Substitutions in a minibinder for a ribosomal L7Ae-family protein

A single phenylalanine supplied the only aromatic side chain at this site on ribosomal protein L7Ae/L30e/S12e/Gadd45 from Eubacteriales. Around it lay a mostly helical surface of aliphatic, polar and charged residues. The binder was an 81-residue helical miniprotein.

Target sequence: MMENRIYQMIALCQKARQLVAGEFAAKQAVLEQEAKLVIIAEDASHNTKKLFNDKSGYRNISCKEWGTKEKLGSILGKEPRAVIAIVDENFAKKIDEMISKSQ

Starting binder: EELKKFWREESFKLAEIFFSFYQEIIKPREKDEKRREELEELVVKLAKEAIKGEGLEGAEEFLSELTSEELKELKEFREKF

Computed backbone of the complex, before any changes:
């Protein structure tokens, strides 16, 4: 129930053009300090999880492991995605809070 | 500053409800692609207004495009939130 609401908010965020999806795009958003929240799929590789937790942590960017590659891809109308980055502070805060409450 | 923050949070909740309603209830059964696009764009407009703290024009327009039956369904649907 909460899980579906989180996926819907992520989908809305994309339609408002306030996120980027995929490891390359998300990494660039983190390096450029544009990312406000990083979501790593729970089934992402160990190396992917380490990379994004480390890069985000160094920059004080919130980073959460949540969802699956398949579901993150499908709600965005894309192939499975291991990582997305939300670039709007308001969407990031809302989604981050929803994830925290679900965990 | 705090009033604006509060308003943005309430606007985001409304955007969440309207978008979920569109995706779960309206979109699966609405055959008119133009109506689907219009309703979706209005919820996206609401979300963008919420980001900027610029009012509720998208929400007003979205509600004005719903049928009486859809409005009743929305009122029930929102109880989940």
């Amino acid at each position: 129930m909460m899980e579906n609401r989180i996926y819907q908010m992520i989908a809305l965020c994309q339609k408002a053009r306030q996120l980027v999806a995929g490891e390359f795009a998300a990494k660039q958003a983190v390096l450029e300090q544009e990312a406000k929240l990083v979501i790593i799929a729970e089934d992402a590789s160990h190396n992917t999880k380490k990379l994004f937790n480390d890069k985000s942590g160094y920059r004080n960017i919130s980073c959460k492991e949540w969802g699956t590659k398949e579901k993150l891809g499908s709600i965005l109308g894309k192939e499975p995605r291991a990582v997305i980055a939300i670039v709007d502070e308001n969407f990031a805060k809302k989604i981050d809070e929803m994830i925290s409450k679900s965990q | 500053e705090e009033l604006k923050k509060f308003w943005r949070e309430e606007s985001f909740k409304l955007a969440e409800i309207f978008f979920s309603f569109y995706q779960e209830i309206i979109k699966p059964r609405e055959k008119d692609e133009k109506r689907r696009e219009e309703l979706e764009e209005l919820v996206v407009k609401l979300a963008k207004e919420a980001i900027k703290g610029e009012g509720l024009e998208g929400a007003e327009e979205f509600l004005s495009e719903l049928t009486s039956e859809e409005l009743k369904e929305l009122k029930e649907f929102r109880e989940k939130f």

All structures and binding outcomes here were predicted from modeled complexes, and none was measured. Each candidate was made by substitution in the parent, the best binder up to that point.

1. Changing phenylalanine 19 to tyrosine and isoleucine 51 to lysine seemed to lower predicted affinity. In the binder's first helix, Tyr19 kept the old contacts with target Gln8, Ala11 and Leu12 but lost Lys15. In the second helix, Lys51 formed a salt bridge with target Asp88 and left Phe91. The lost nonpolar packing may have outweighed the new charge pair.

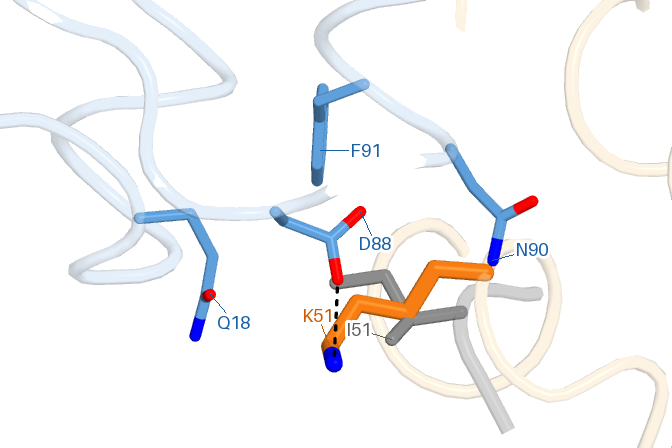
Isoleucine 51 to lysine near target Gln18, Asp88, Asn90 and Phe91, with the old side chain gray, the new one orange and target residues blue. Dashes in these pictures mark polar contacts in a single prediction; the discussion ignores those that don't recur across predictions.

2. Introducing phenylalanine 19 to valine and glutamate 24 to threonine was predicted to reduce binding sharply. No reliable complex emerged. The parent's Phe19 had covered target Leu12 and its neighbors, while its Glu24 had hydrogen-bonded to target Asn4. The shorter replacements may have reached neither.

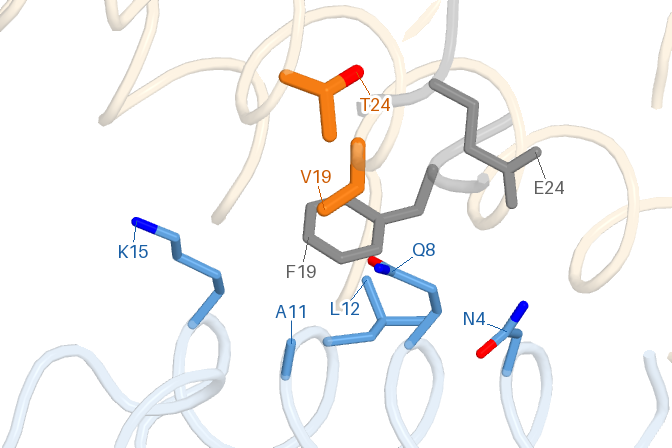
Phenylalanine 19 to valine and glutamate 24 to threonine, with target Asn4, Gln8, Leu12 and Lys15.

3. The candidate with arginine 8 to tyrosine and phenylalanine 81 to arginine was expected to be less able to bind. Tyr8 made fuller contact with target Asn90. However, the binder's terminal Phe81 had rested against target Arg5, and arginine put a probably repulsive positive charge there. Binder Glu16 also lost its salt bridge to Arg5.

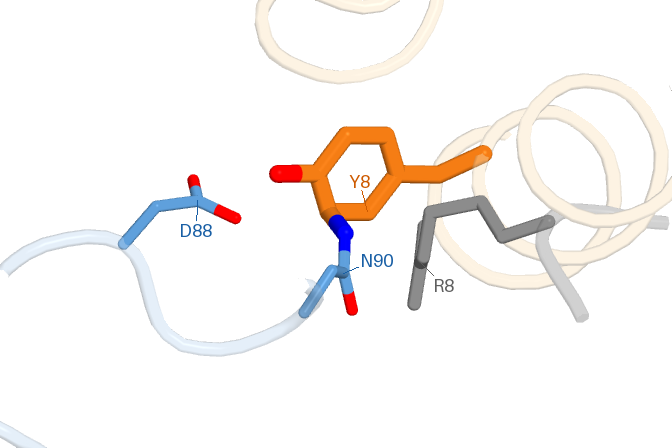
Arginine 8 to tyrosine beside target Asp88 and Asn90.

4. Computationally, isoleucine 51 to lysine alone bound less favorably than the parent. Lysine kept the backbone hydrogen bond to target Asn90 and paired with Asp88, but again abandoned Phe91. A branched hydrocarbon apparently served better beside that ring than an exposed salt bridge did.

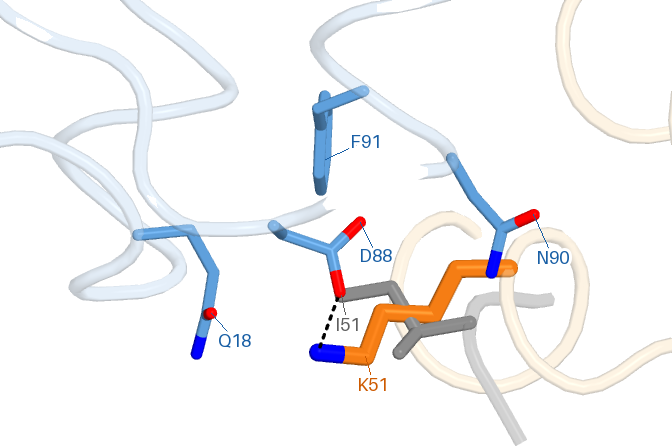
Isoleucine 51 to lysine among target Gln18, Asp88, Asn90 and Phe91.

5. Phenylalanine 19 to tyrosine with serine 68 to glutamate made the binder a better partner in the prediction. Tyr19 retained only target Gln8 and Leu12, and position 68, in the fourth helix, made no lasting target contact with either side chain. The contacts did not explain the gain. Both substitutions passed into the new parent.

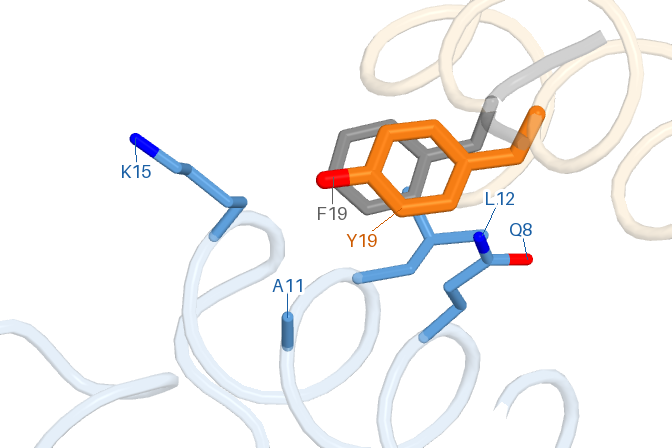
Phenylalanine 19 to tyrosine with target Gln8, Ala11, Leu12 and Lys15.

6. Glutamate 24 to arginine, glutamate 40 to valine and phenylalanine 81 to methionine appeared to leave modeled affinity far lower. Val40, in the second helix, still touched target Lys15 but could not replace the salt bridge. Met81 only grazed target Arg5, and Arg24 found no steady partner. Removing two acids opposite a basic surface probably contributed.

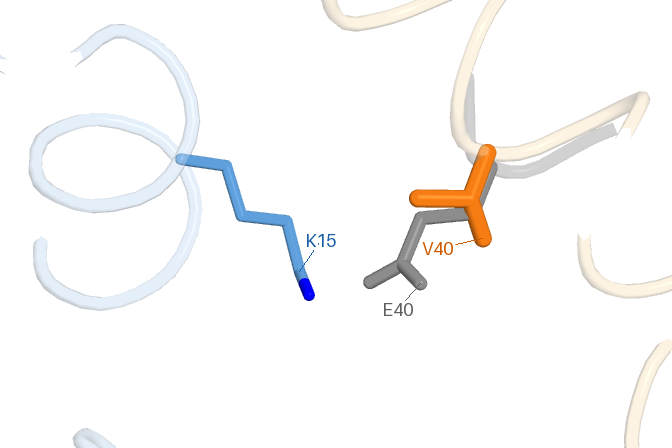
Glutamate 40 to valine opposite target Lys15.

7. Introducing serine 20 to glutamate and isoleucine 51 to tyrosine greatly lowered predicted binding, and the binder could not be placed with confidence. Its Ser20 had hydrogen-bonded to target Gln8, and its Ile51 had fitted against target Gln18, Asp88 and Phe91. Either larger side chain might have disturbed the fit.

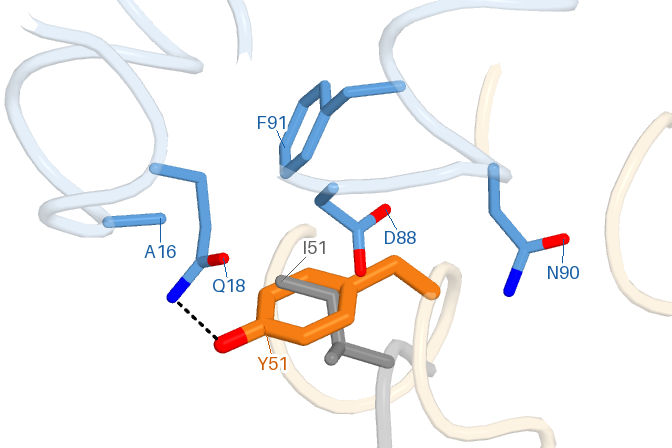
Isoleucine 51 to tyrosine near target Gln18, Asp88, Asn90 and Phe91.

8. The candidate combining glutamate 9 to lysine, phenylalanine 12 to tyrosine and glutamate 40 to phenylalanine was predicted to be much less able to bind. Its position on the target was uncertain. The substitutions removed the acids paired with target Lys93 and Lys15 and added a hydroxyl to the ring lying on target Asn90 and Phe91. Their effects could not be separated.

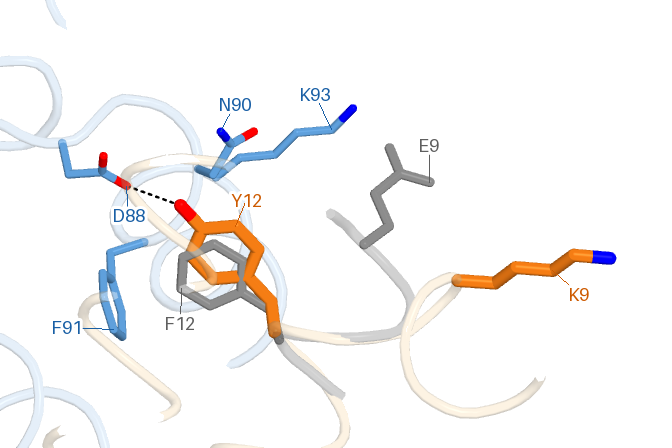
Phenylalanine 12 to tyrosine and glutamate 9 to lysine, with target Asp88, Asn90, Phe91 and Lys93.

9. In the model, serine 11 to leucine bound more favorably than the parent. Neither residue made steady target contact, yet binder Glu16 gained packing on target Met98, binder Val43 reached target Leu12, and binder Lys80 formed a backbone hydrogen bond with target Arg5. Leucine favors helices and may have steadied the first one. This candidate became the parent.

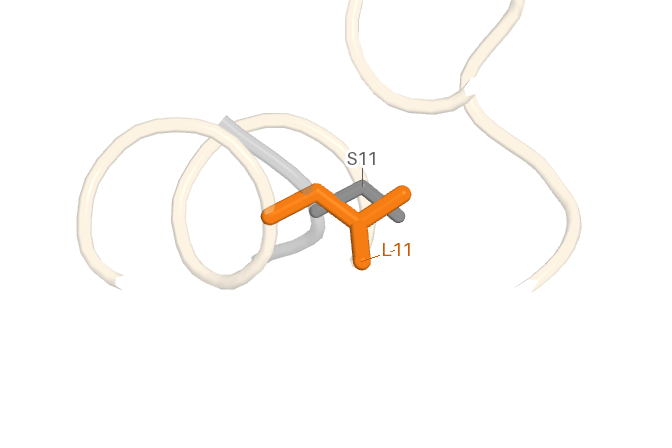
Serine 11 to leucine, with no target residue near enough to draw.

10. Glutamine 23 to asparagine with lysine 48 to arginine improved computed binding. Asn23 lay against target Gln8, as glutamine had. Arg48 only brushed target Lys15 and Ala16, whereas lysine had packed on Ala16. These contacts offered no clear explanation. Both substitutions were carried forward.

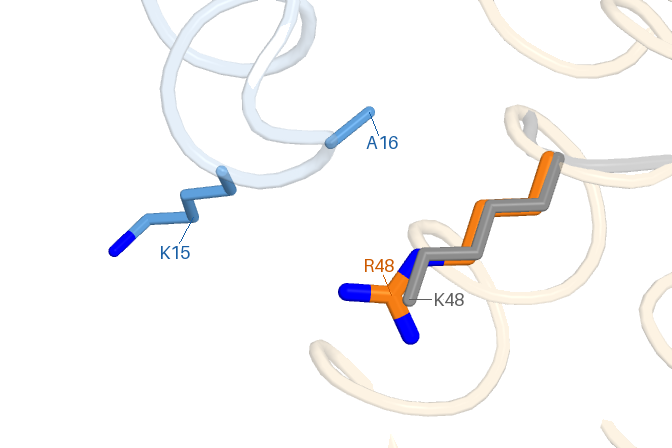
Lysine 48 to arginine beside target Lys15 and Ala16.

11. Phenylalanine 81 to leucine seemed to leave predicted affinity lower. Leucine scarcely reached target Arg5, and a new salt bridge from binder Glu24 to that arginine did not compensate. An aromatic face can attract a guanidinium group, which may explain why phenylalanine did better.

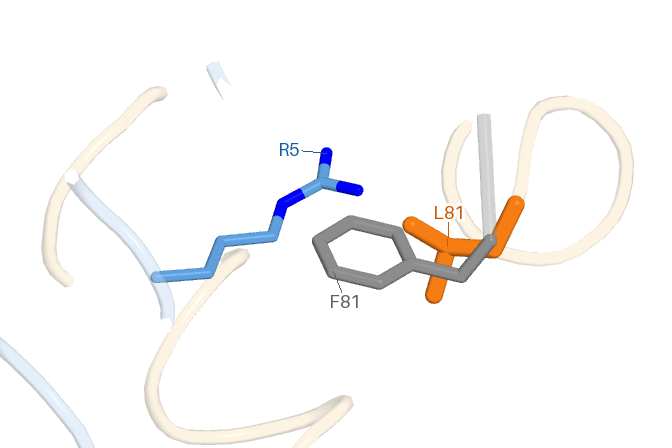
Phenylalanine 81 to leucine near target Arg5.

12. Introducing arginine 8 to serine and asparagine 23 to glutamine was expected to weaken binding greatly. Ser8 nearly lost the contact with target Asn90, and Gln23 nearly lost that with target Gln8. Since earlier parents had carried Gln23, shortening residue 8 was a plausible but unproven cause.

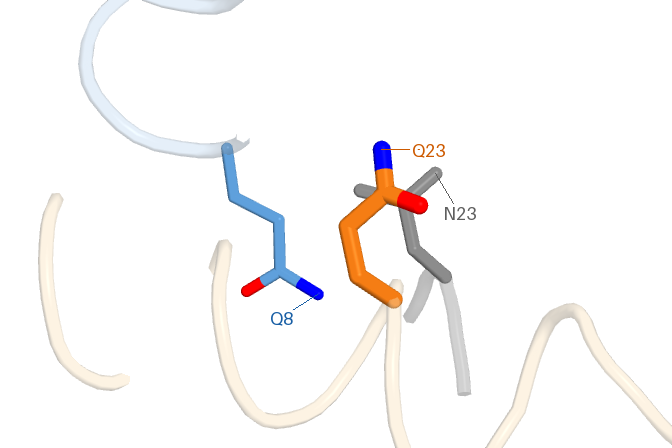
Asparagine 23 to glutamine beside target Gln8.

13. Isoleucine 51 to lysine, made in the current parent, was predicted to leave the binder far less able to bind. The salt bridge to target Asp88 returned, but packing on Gln18 and Phe91 disappeared. Binder Ala47 also lost Phe91. Uncovering that ring again seemed to cost more than the charge pair supplied.

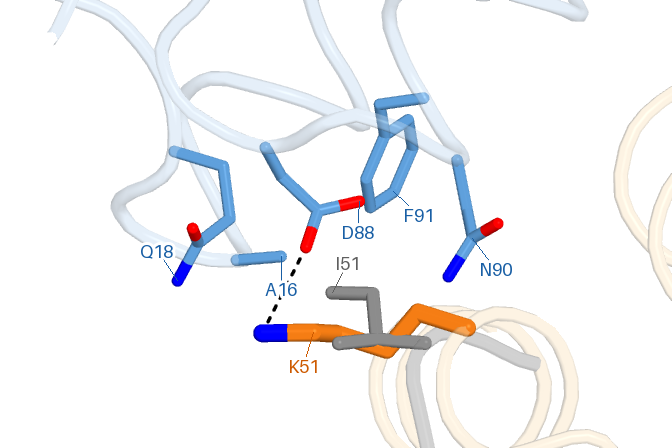
Isoleucine 51 to lysine with target Ala16, Gln18, Asp88, Asn90 and Phe91.

14. Computationally, glutamate 16 to arginine with asparagine 23 to aspartate bound much less favorably than the parent. Arg16 still lay on target Met9, but lost Met98 and replaced the salt bridge to Lys94 with neighboring positive charges. That repulsion probably outweighed the hydrogen bond Asp23 gained to target Gln8.

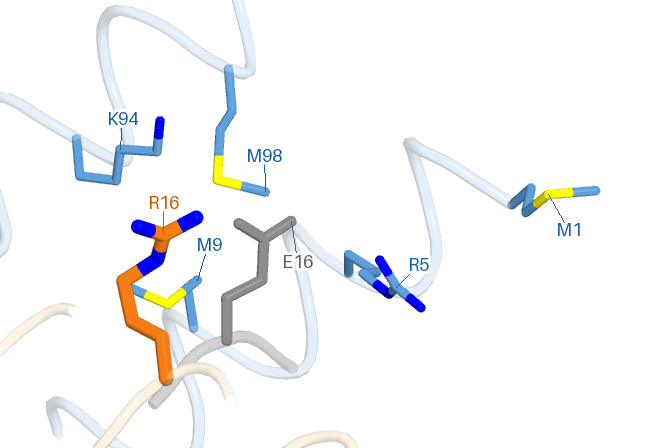
Glutamate 16 to arginine among target Arg5, Met9, Lys94 and Met98.

15. Glutamate 16 to asparagine with isoleucine 51 to asparagine made the modeled binding worse. Asn16 hydrogen-bonded to the backbone of target Arg5 but lost Lys94 and Met98. Asn51 hydrogen-bonded to target Asp88 and Asn90 and still touched Phe91. The new bonds apparently could not replace a salt bridge and a nonpolar side chain.

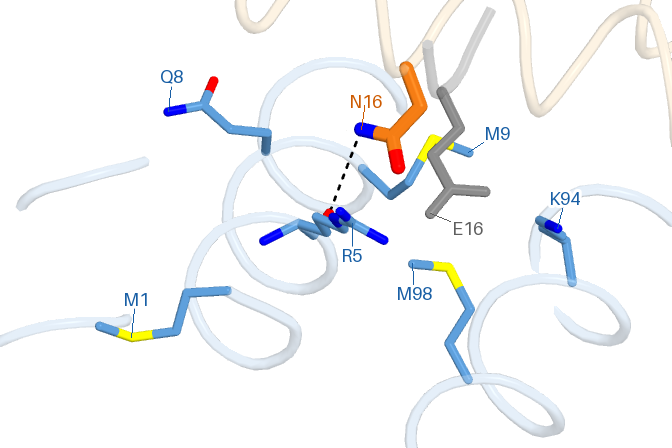
Glutamate 16 to asparagine with target Arg5, Met9, Lys94 and Met98.

16. Glutamate 1 to asparagine, serine 20 to leucine and alanine 50 to serine appeared to raise predicted affinity. Leu20 packed against target Arg5, which serine had hardly reached, and binder Glu24 formed a salt bridge with the same arginine. Positions 1 and 50 made no steady target contact. Leu20 was thus the likeliest contributor, although it was not tested alone. All three were kept.

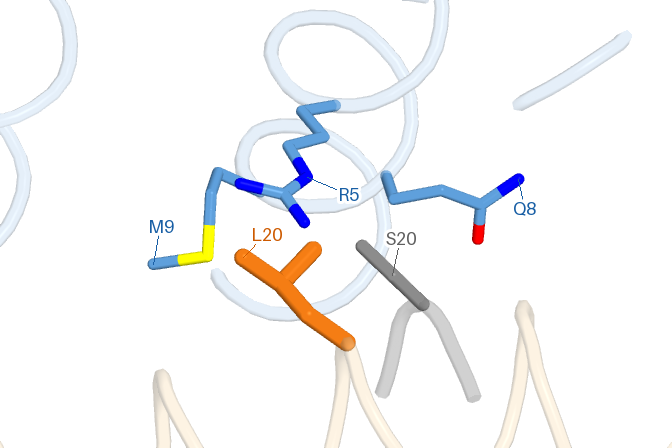
Serine 20 to leucine near target Arg5, Gln8 and Met9.

Candidate 16 was the best overall, with a confidently modeled interface and far better predicted binding than the starting design.

Final binder: NELKKFWREELFKLAEIFYLFYNEIIKPREKDEKRREELEELVVKLARESIKGEGLEGAEEFLSELTEEELKELKEFREKF

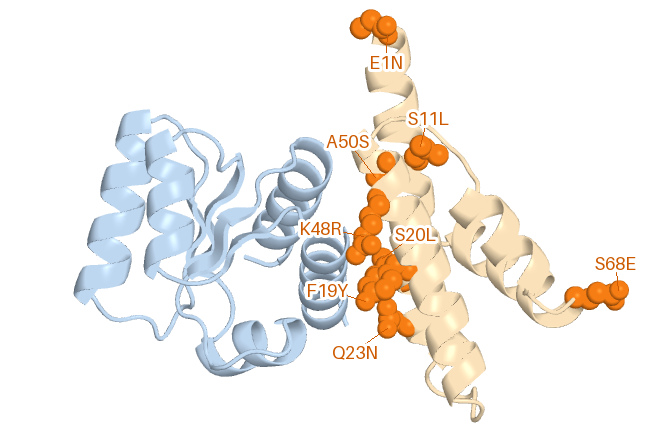
The final complex, with the target pale blue, the binder pale orange and side chains that differ from the start as orange spheres.

The predictions favored nonpolar packing bordered by complementary charges. Binder Ile51 and Phe12 covered target Phe91, with Phe12 also reaching Met9. An aromatic residue at binder position 19 lay on target Gln8 and Leu12, supported by Asn23 and Ala47, respectively. Binder acids at 16, 24 and 40 met target Lys94, Arg5 and Lys15, while binder Arg8 paired with target Asp88. Leu20 added packing on target Arg5. Leucine at 11 and phenylalanine at 81 were each favored in single substitutions, although neither appeared among the final contacts.

The clearest thing to avoid was lysine at binder position 51, even with its salt bridge. On the less certain evidence of combined substitutions, the predictions also disfavored shrinking residues 8 or 19, removing the acids at 16 or 40, and placing positive charge against target Arg5 or Lys94.